# Substitutions in a minibinder against a sigma factor region 4 protein

The target is an RNA polymerase sigma factor 70 region 4 type 2 domain-containing protein from Eubacteriales.

Target sequence: MSESELAQLFTTDEYKSDYFRFQVSGFDVLVKNELLAEALNALPERKRDIILLSYFLDMSDAEIAELLNVVRTTVFRHRKSALAKIKQYLEGKADDEYR

Starting binder sequence: DLIEAVFRIFRIFRRAARSGGRPSAARAAEIAQSILQPLLDSSSGGSSSPIISIFLQFLRQEYQYVDARAARRRRRRR

Predicted complex (target, then binder):
Amino acid sequence: MSESELAQLFTTDEYKSDYFRFQVSGFDVLVKNELLAEALNALPERKRDIILLSYFLDMSDAEIAELLNVVRTTVFRHRKSALAKIKQYLEGKADDEYR
Amino acid sequence: DLIEAVFRIFRIFRRAARSGGRPSAARAAEIAQSILQPLLDSSSGGSSSPIISIFLQFLRQEYQYVDARAARRRRRRR
Repeated sequence: MSESELAQLFTTDEYKSDYFRFQVSGFDVLVKNELLAEALNALPERKRDIILLSYFLDMSDAEIAELLNVVRTTVFRHRKSALAKIKQYLEGKADDEYR
Repeated sequence: DLIEAVFRIFRIFRRAARSGGRPSAARAAEIAQSILQPLLDSSSGGSSSPIISIFLQFLRQEYQYVDARAARRRRRRR
């Protein structure tokens, strides 16, 4: 977790791997990590879409609200709920895949 | 919370890639460290937790992804 360890993590070679494609509101979002893609697929579609629009496509809650025709507060609540669900999913997977 | 911190770093990496380039590995490490360090300190600093290893793998793969995508965007979109 030192800055040096993180820098080494990011300096590994550019090895190509498979990616997972999500379509949201006419946009394509590519996700490289299989476990992350699984966590996203476990979400209800609206919450998954909001995560993809917010963090993968860099949209504000206001922009997402306009795109989805909802109020901004709904976007915020769905986004926070989605983050919690993703964390729970990954924590369950970490326990299952512990060796 | 760590998952939100990880996704905030994703946003920074993708924003940089849309501007025509990804940060260097050293710069990416600085960004990740500044966002993650307070959360890791409050969780007693354990680096061997399985969930932390998963999050680090997410960041590594996202960083490598934005590099490949930035090169393709620069060439294919405009």

Every complex described here is a model, and every binding outcome is predicted from those models rather than measured.

1. The first variant carries R11->L in the binder's first helix and I52->Q in its third, and it ranks level with the starting design. R11 hydrogen-bonds to target S54 and forms a salt bridge with target D58. Leucine gives up these bonds but still lies against target Y55 and D58, which suggests that the polar links are dispensable. Position 52 has no lasting contact in either form. The starting design remains the parent.

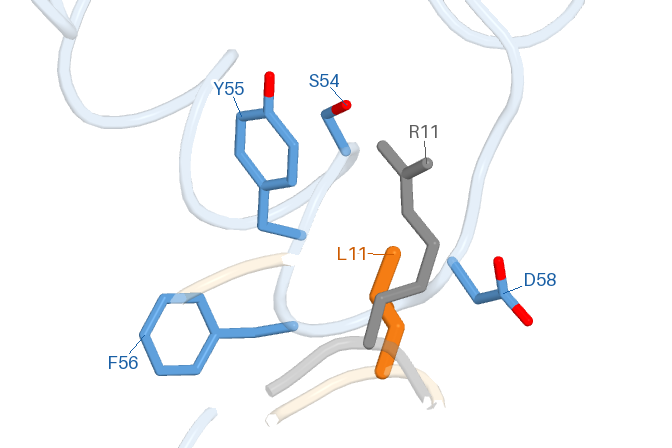
R11->L beside target S54, Y55, F56 and D58, with the old side chain in gray, the new one in orange and the target's residues in blue. Each close-up shows one of several predicted models, with close polar atoms joined by dashes; only those that persist from model to model count as bonds in the text.

2. With R14->Y, L56->F and F58->I, predicted affinity rises. Tyrosine 14 loses the arginine's hydrogen bond to the backbone of target L30 but offers a ring to target F56. In the third helix, phenylalanine 56 keeps target M1 and trades L9 for L6, while the smaller isoleucine 58 retains target N33, L36 and L90 and releases L35. A better fit to these largely nonpolar surfaces is plausible, although no single change can be credited. This variant becomes the parent.

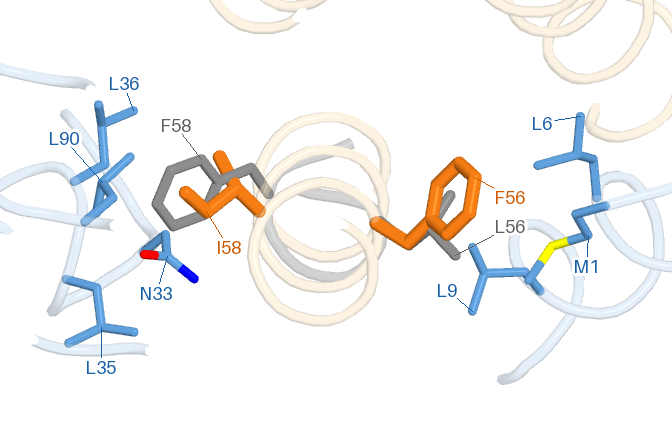
F58->I and L56->F among target M1, L6, L9, N33, L35, L36 and L90.

3. I54->F, E62->F and R75->V together send computed binding sharply down. Binder I54 sits against target L35 and A94, whereas the larger ring leaves A94 for L36 and L90. Phenylalanine 62 loses the glutamate's hydrogen bonds to the backbone of target K32 and N33, and position 75, in the tail, stays unengaged. The binder shifts, and its F13 and A25 lose touch with target F10. Excess bulk in the third helix may be what displaces it. The parent is kept.

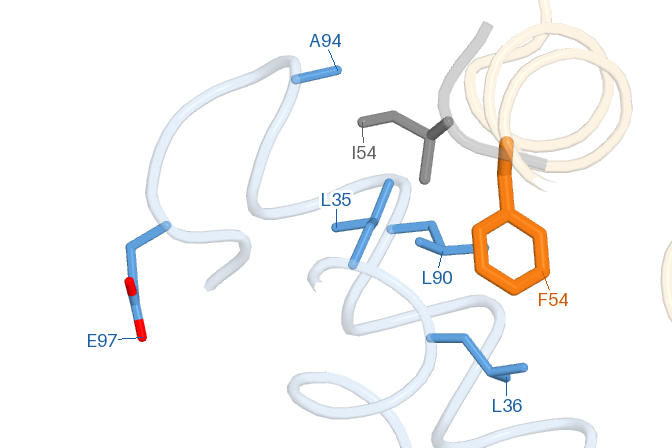
I54->F with target L35, L36, L90, A94 and E97.

4. The variant with E30->Y, E62->L and Y63->K falls far behind in the prediction, and the model cannot place it reliably on the target. In the parent, E30 of the second helix lies near the like-charged target E3, E62 bonds to the backbone of target K32 and N33, and Y63 rests on target F10. Replacing an aromatic partner of that ring with a charged lysine is a plausible cause, but the effects cannot be separated. None of the changes is retained.

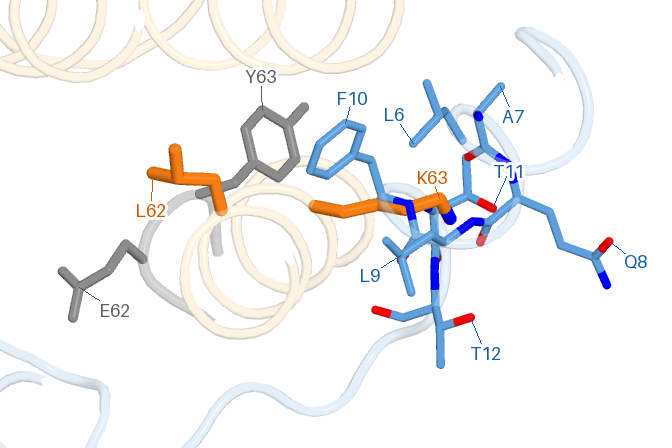
E62->L and Y63->K, with the variant laid onto the parent's pose, shown with target residues L6 through T12.

5. Combining D1->L with L59->E gives a variant that underperforms badly in silico, again with no dependable placement. The first substitution removes the acid that pairs the binder's N terminus with target K87. The second puts a carboxylate where a third-helix leucine meets target F10. Burying a charge against a nonpolar ring is usually costly, so L59->E is the likelier cause. The parent stands.

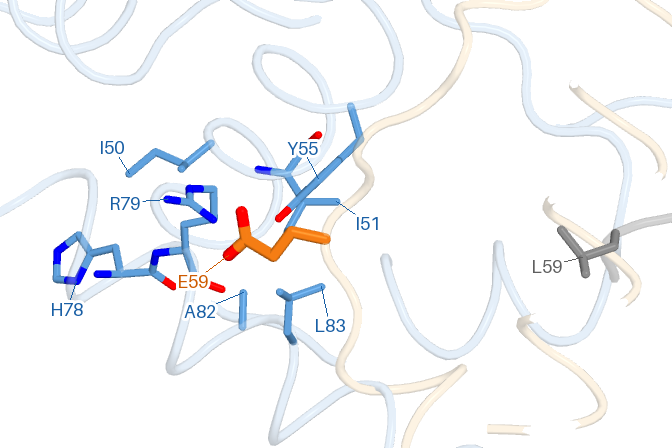
L59->E, with the variant laid onto the parent's pose, shown with target I50, I51, Y55, H78, R79, A82 and L83.

6. F10->R, F55->L and F56->L leave predicted affinity about where it was. Binder position 10, in the first helix, moves from target L36 to target F56. Leucine 55 only grazes target L90, and leucine 56 returns to target M1 and L9. The salt bridge from binder D1 to target K87 disappears, while one from binder E4 to target R79 appears. None of these three binder rings seems indispensable, though offsetting effects are possible. The parent is unchanged.

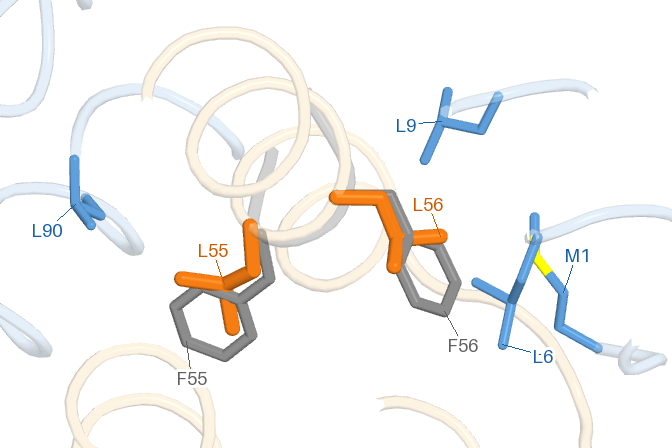
F56->L and F55->L with target M1, L6, L9 and L90.

7. Y14->R, R60->L and Y63->I yield a variant that ranks lower. Arginine 14 still meets target F56 and bonds to its backbone. Leucine 60, however, loses the arginine's contacts with target L9 and T12 and its salt bridge to target E14, and isoleucine 63 no longer reaches target F10. The binder moves, and its F13 and A25 also leave that ring. As in variant 4, poorer coverage of target F10 may be responsible. The variant is discarded.

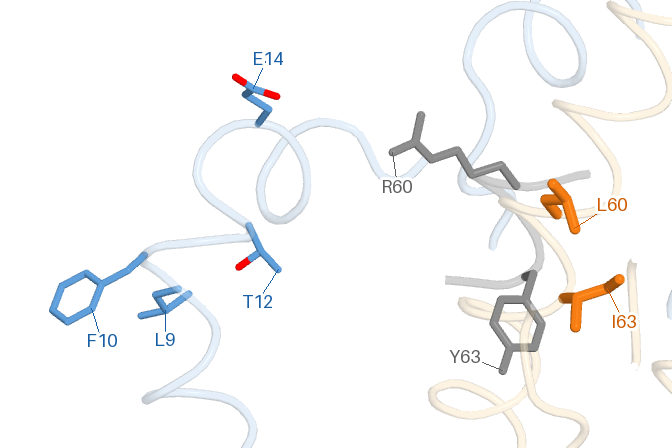
R60->L and Y63->I near target L9, F10, T12 and E14.

8. With R11->S and Y14->F, computed binding holds steady. Serine 11 lacks the arginine's bonds to target S54, although its backbone hydrogen-bonds to that of target Y55. Phenylalanine 14 stays on target F56 and also touches L57 and D58. Neither the long side chain at binder position 11 nor the hydroxyl at 14 appears necessary. The parent continues.

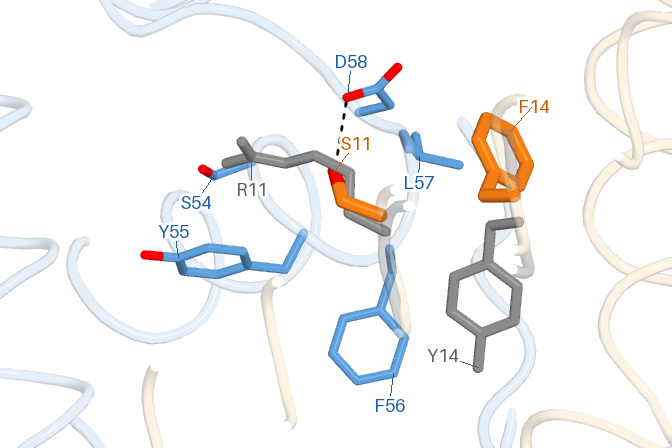
R11->S and Y14->F along target S54, Y55, F56, L57 and D58.

9. The pair Y14->H and R18->H comes out even with the parent. Histidine 14 preserves the contact with target F56, so a smaller, more polar ring seems to serve. Histidine 18, further along the first helix, loses the arginine's salt bridge to target D58 at no evident cost, as often happens with exposed ion pairs. Neither is carried forward.

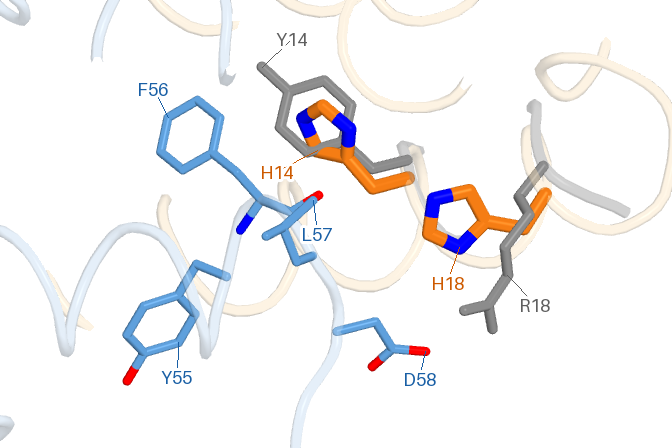
Y14->H and R18->H beside target Y55, F56, L57 and D58.

10. Predicted affinity falls with F7->I, R72->Q and R75->K. Binder F7, in the first helix, fills a hydrophobic pocket formed by target L36, I51, Y55, L83 and I86. Isoleucine reaches only target Y55, and nearby binder F10 and R11 lose their links to target L36 and S54. In the tail, glutamine 72 gains a hydrogen bond to the backbone of target D28, and lysine 75 stays free. The underfilled pocket is the most likely explanation. The parent is retained.

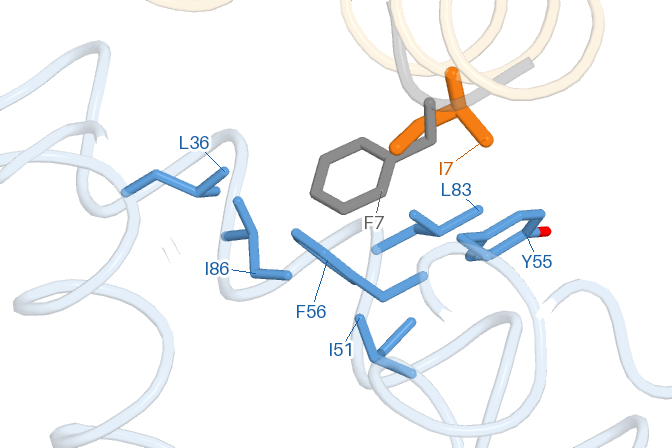
F7->I among target L36, I51, Y55, F56, L83 and I86.

11. The variant bearing I51->L, I54->E and R60->K underperforms in silico. Leucine 51 keeps target L90 and E91, and glutamate 54 keeps target L35, but both lose target A94, as does binder P50. Lysine 60 retains only target L9, without the salt bridge to target E14. The start of the third helix thus seems to loosen from the target's last helix, perhaps because an acid suits this nonpolar patch poorly. The changes are dropped.

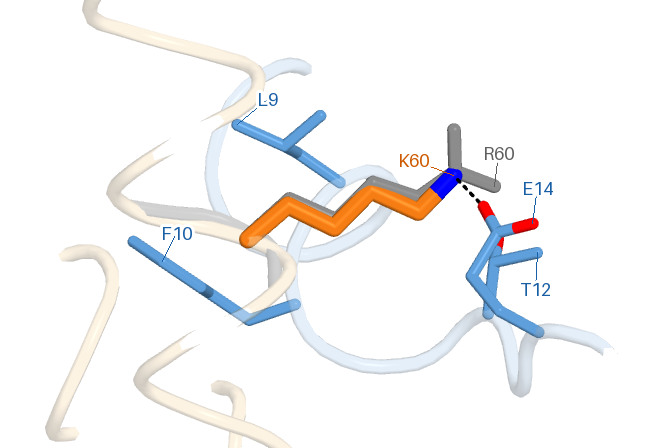
R60->K with target L9, F10, T12 and E14.

12. After I3->V, R11->D and P50->E, computed binding drops steeply and no trustworthy arrangement of the complex emerges. In the parent, I3 lies against target L83, I86 and K87, and P50 against target A94 and Y98. Valine offers less nonpolar surface, and both new acids would approach acidic residues: target D58 for position 11, and target E97 for position 50. Since leucine and serine are tolerated at 11, repulsion is a more plausible cause than loss of the arginine. The parent stays.

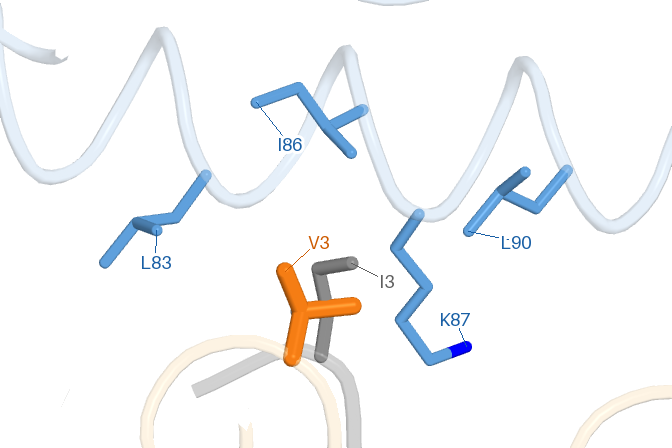
I3->V beside target L83, I86, K87 and L90.

13. Y14->H, E30->R and E62->A put the variant behind in the prediction. Histidine 14 still touches target F56, arginine 30 turns a like-charge encounter with target E3 into a salt bridge, and alanine 62 gives up the contacts with target V31, K32, N33 and L36. Elsewhere, binder F7 loses target I51 and binder I58 loses target L90. The contacts do not identify a cause, but the new ion pair is evidently not enough to improve the design. The parent is kept.

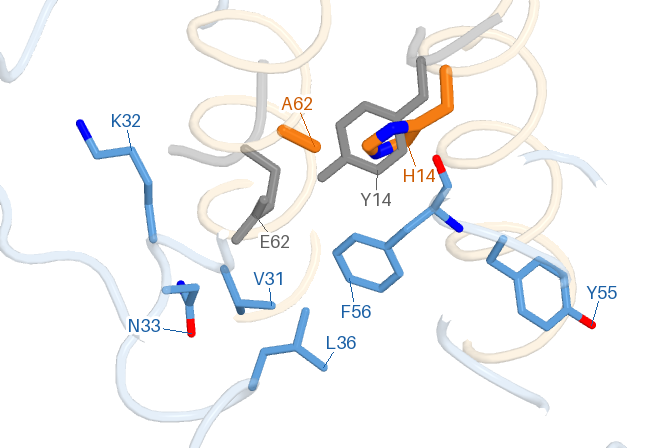
E62->A and Y14->H with target V31, K32, N33, L36, Y55 and F56.

14. S53->E and Y65->H make no appreciable difference to the ranking. Near the start of the third helix, glutamate 53 hydrogen-bonds to target Y98, which the serine only brushes. Histidine 65 keeps the tyrosine's contacts with target Y19 and K32. The added bond probably contributes little because water competes for it at the edge of the interface. Neither substitution is adopted.

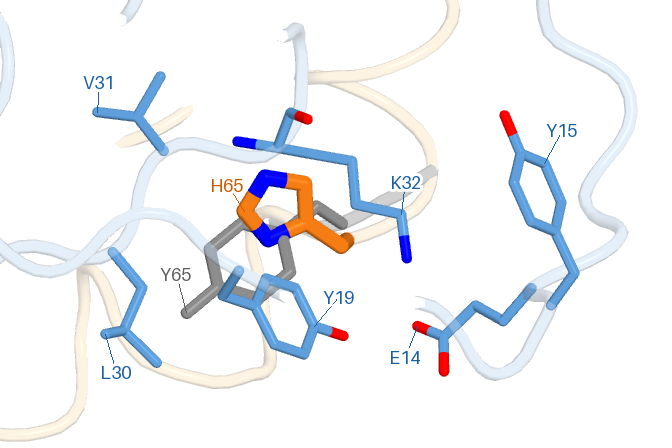
Y65->H among target E14, Y15, Y19, L30, V31 and K32.

15. With R60->Q, R69->E and R74->E, predicted affinity is essentially unchanged. Glutamine 60 loses the salt bridge to target E14 but touches target L9 and bonds to its backbone. Glutamate 69 loses a hydrogen bond to the backbone of target L30, and glutamate 74 a faint contact with target F27. These arginines appear replaceable, so the lost E14 salt bridge alone is unlikely to explain variants 7 and 11. The parent remains.

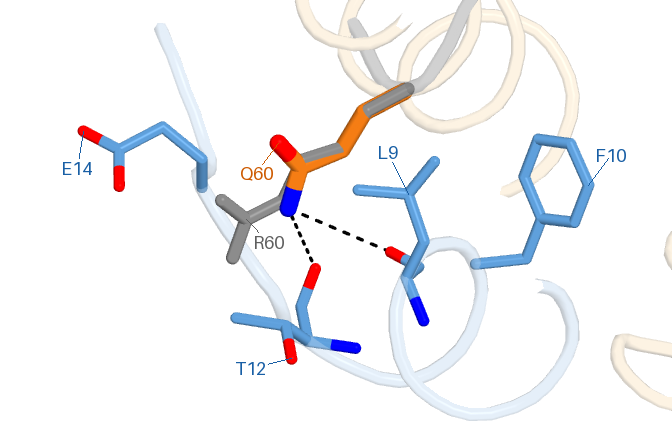
R60->Q near target L9, F10, T12 and E14.

16. The variant with F10->I and F55->Y outperforms the parent in silico. Isoleucine 10 meets target F56 in place of target L36, and tyrosine 55 stays against target L90. Binder E4 regains its salt bridge with target R79, while binder I58 loses target L90. A compact hydrophobe may fit well beside the target's aromatic ring, but variant 6 makes a similar switch without benefit, so the contacts do not fully explain the gain. This variant is the new parent.

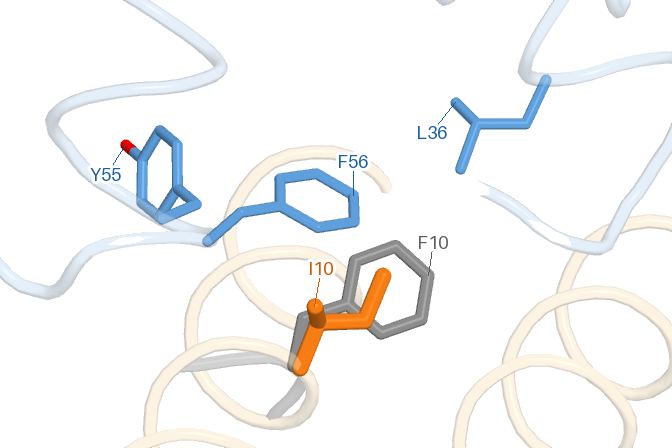
F10->I with target L36, Y55 and F56.

17. Computed binding goes up with P50->R, Q61->D and E62->A. Arginine 50 keeps the proline's contacts with target A94 and Y98 and brings positive charge to the target's acid-rich C-terminal helix. Aspartate 61 preserves the hydrogen bond to target N33 and sets a negative charge beside target K32. Better charge complementarity may help, although neither forms a salt bridge. Alanine 62 again makes no lasting contact, so the glutamate's backbone bonds are not essential and their loss alone is unlikely to explain variants 3, 4 and 13. All three substitutions pass into the parent.

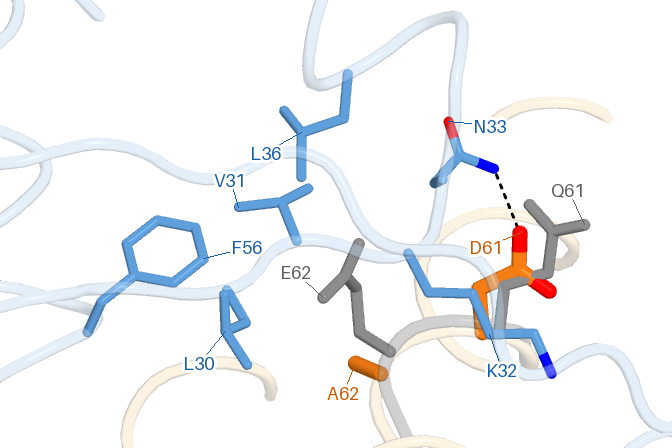
Q61->D and E62->A with target L30, V31, K32, N33, L36 and F56.

18. A68->R and R72->I produce a variant that ranks alongside the parent. Arginine 68, late in the third helix, loses the alanine's contact with target Y15, and position 72 is unengaged before and after. This end of the binder seems to contribute little. The parent is retained.

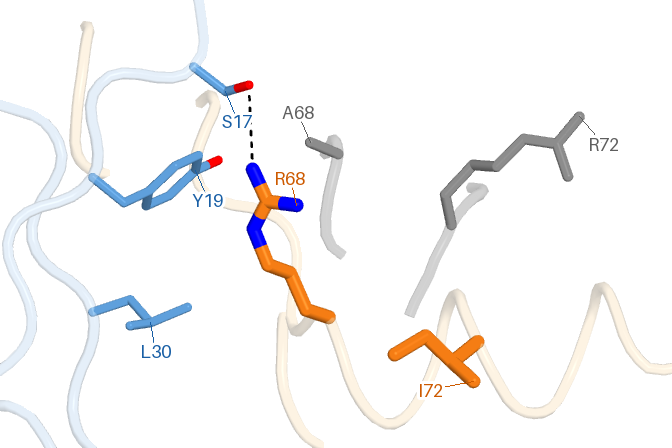
A68->R and R72->I, with the parent laid onto the new pose, near target S17, Y19 and L30.

The best design is variant 17, which carries F10->I, R14->Y, P50->R, F55->Y, L56->F, F58->I, Q61->D and E62->A. It ranks far above the starting design, and its interface is modeled with confidence.

Final binder sequence: DLIEAVFRIIRIFYRAARSGGRPSAARAAEIAQSILQPLLDSSSGGSSSRIISIYFQILRDAYQYVDARAARRRRRRR

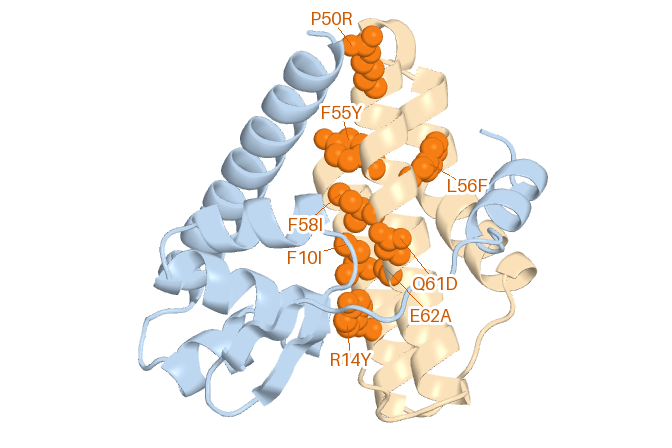
The final complex, with the target in pale blue, the binder in pale orange and the side chains that differ from the start as orange spheres.

The predictions favor a binder that covers the target's hydrophobic surfaces, though the role of each position is inferred from grouped substitutions. Binder position 7 calls for a large aromatic side chain in the pocket around target L36, I51, Y55, L83 and I86. Target F10 is best kept enclosed by binder F13, A28, A29, L59 and Y63. Isoleucines at binder positions 51, 54 and 58 suit target L35, L36, L90 and A94, with tyrosine at 55 alongside, while target F56 is well served by isoleucine at 10 and a ring at 14. At the margins, the models favor arginine at binder position 50 and aspartate at 61, in combination with alanine at 62.

The same predictions argue against shrinking binder F7, placing bulk or an acid at 54, putting charge at 59 or 63, and introducing acids at 11 and 50 together. Exposed salt bridges, peripheral hydrogen bonds and the arginine-rich tail appear to matter much less to predicted binding than a close nonpolar fit.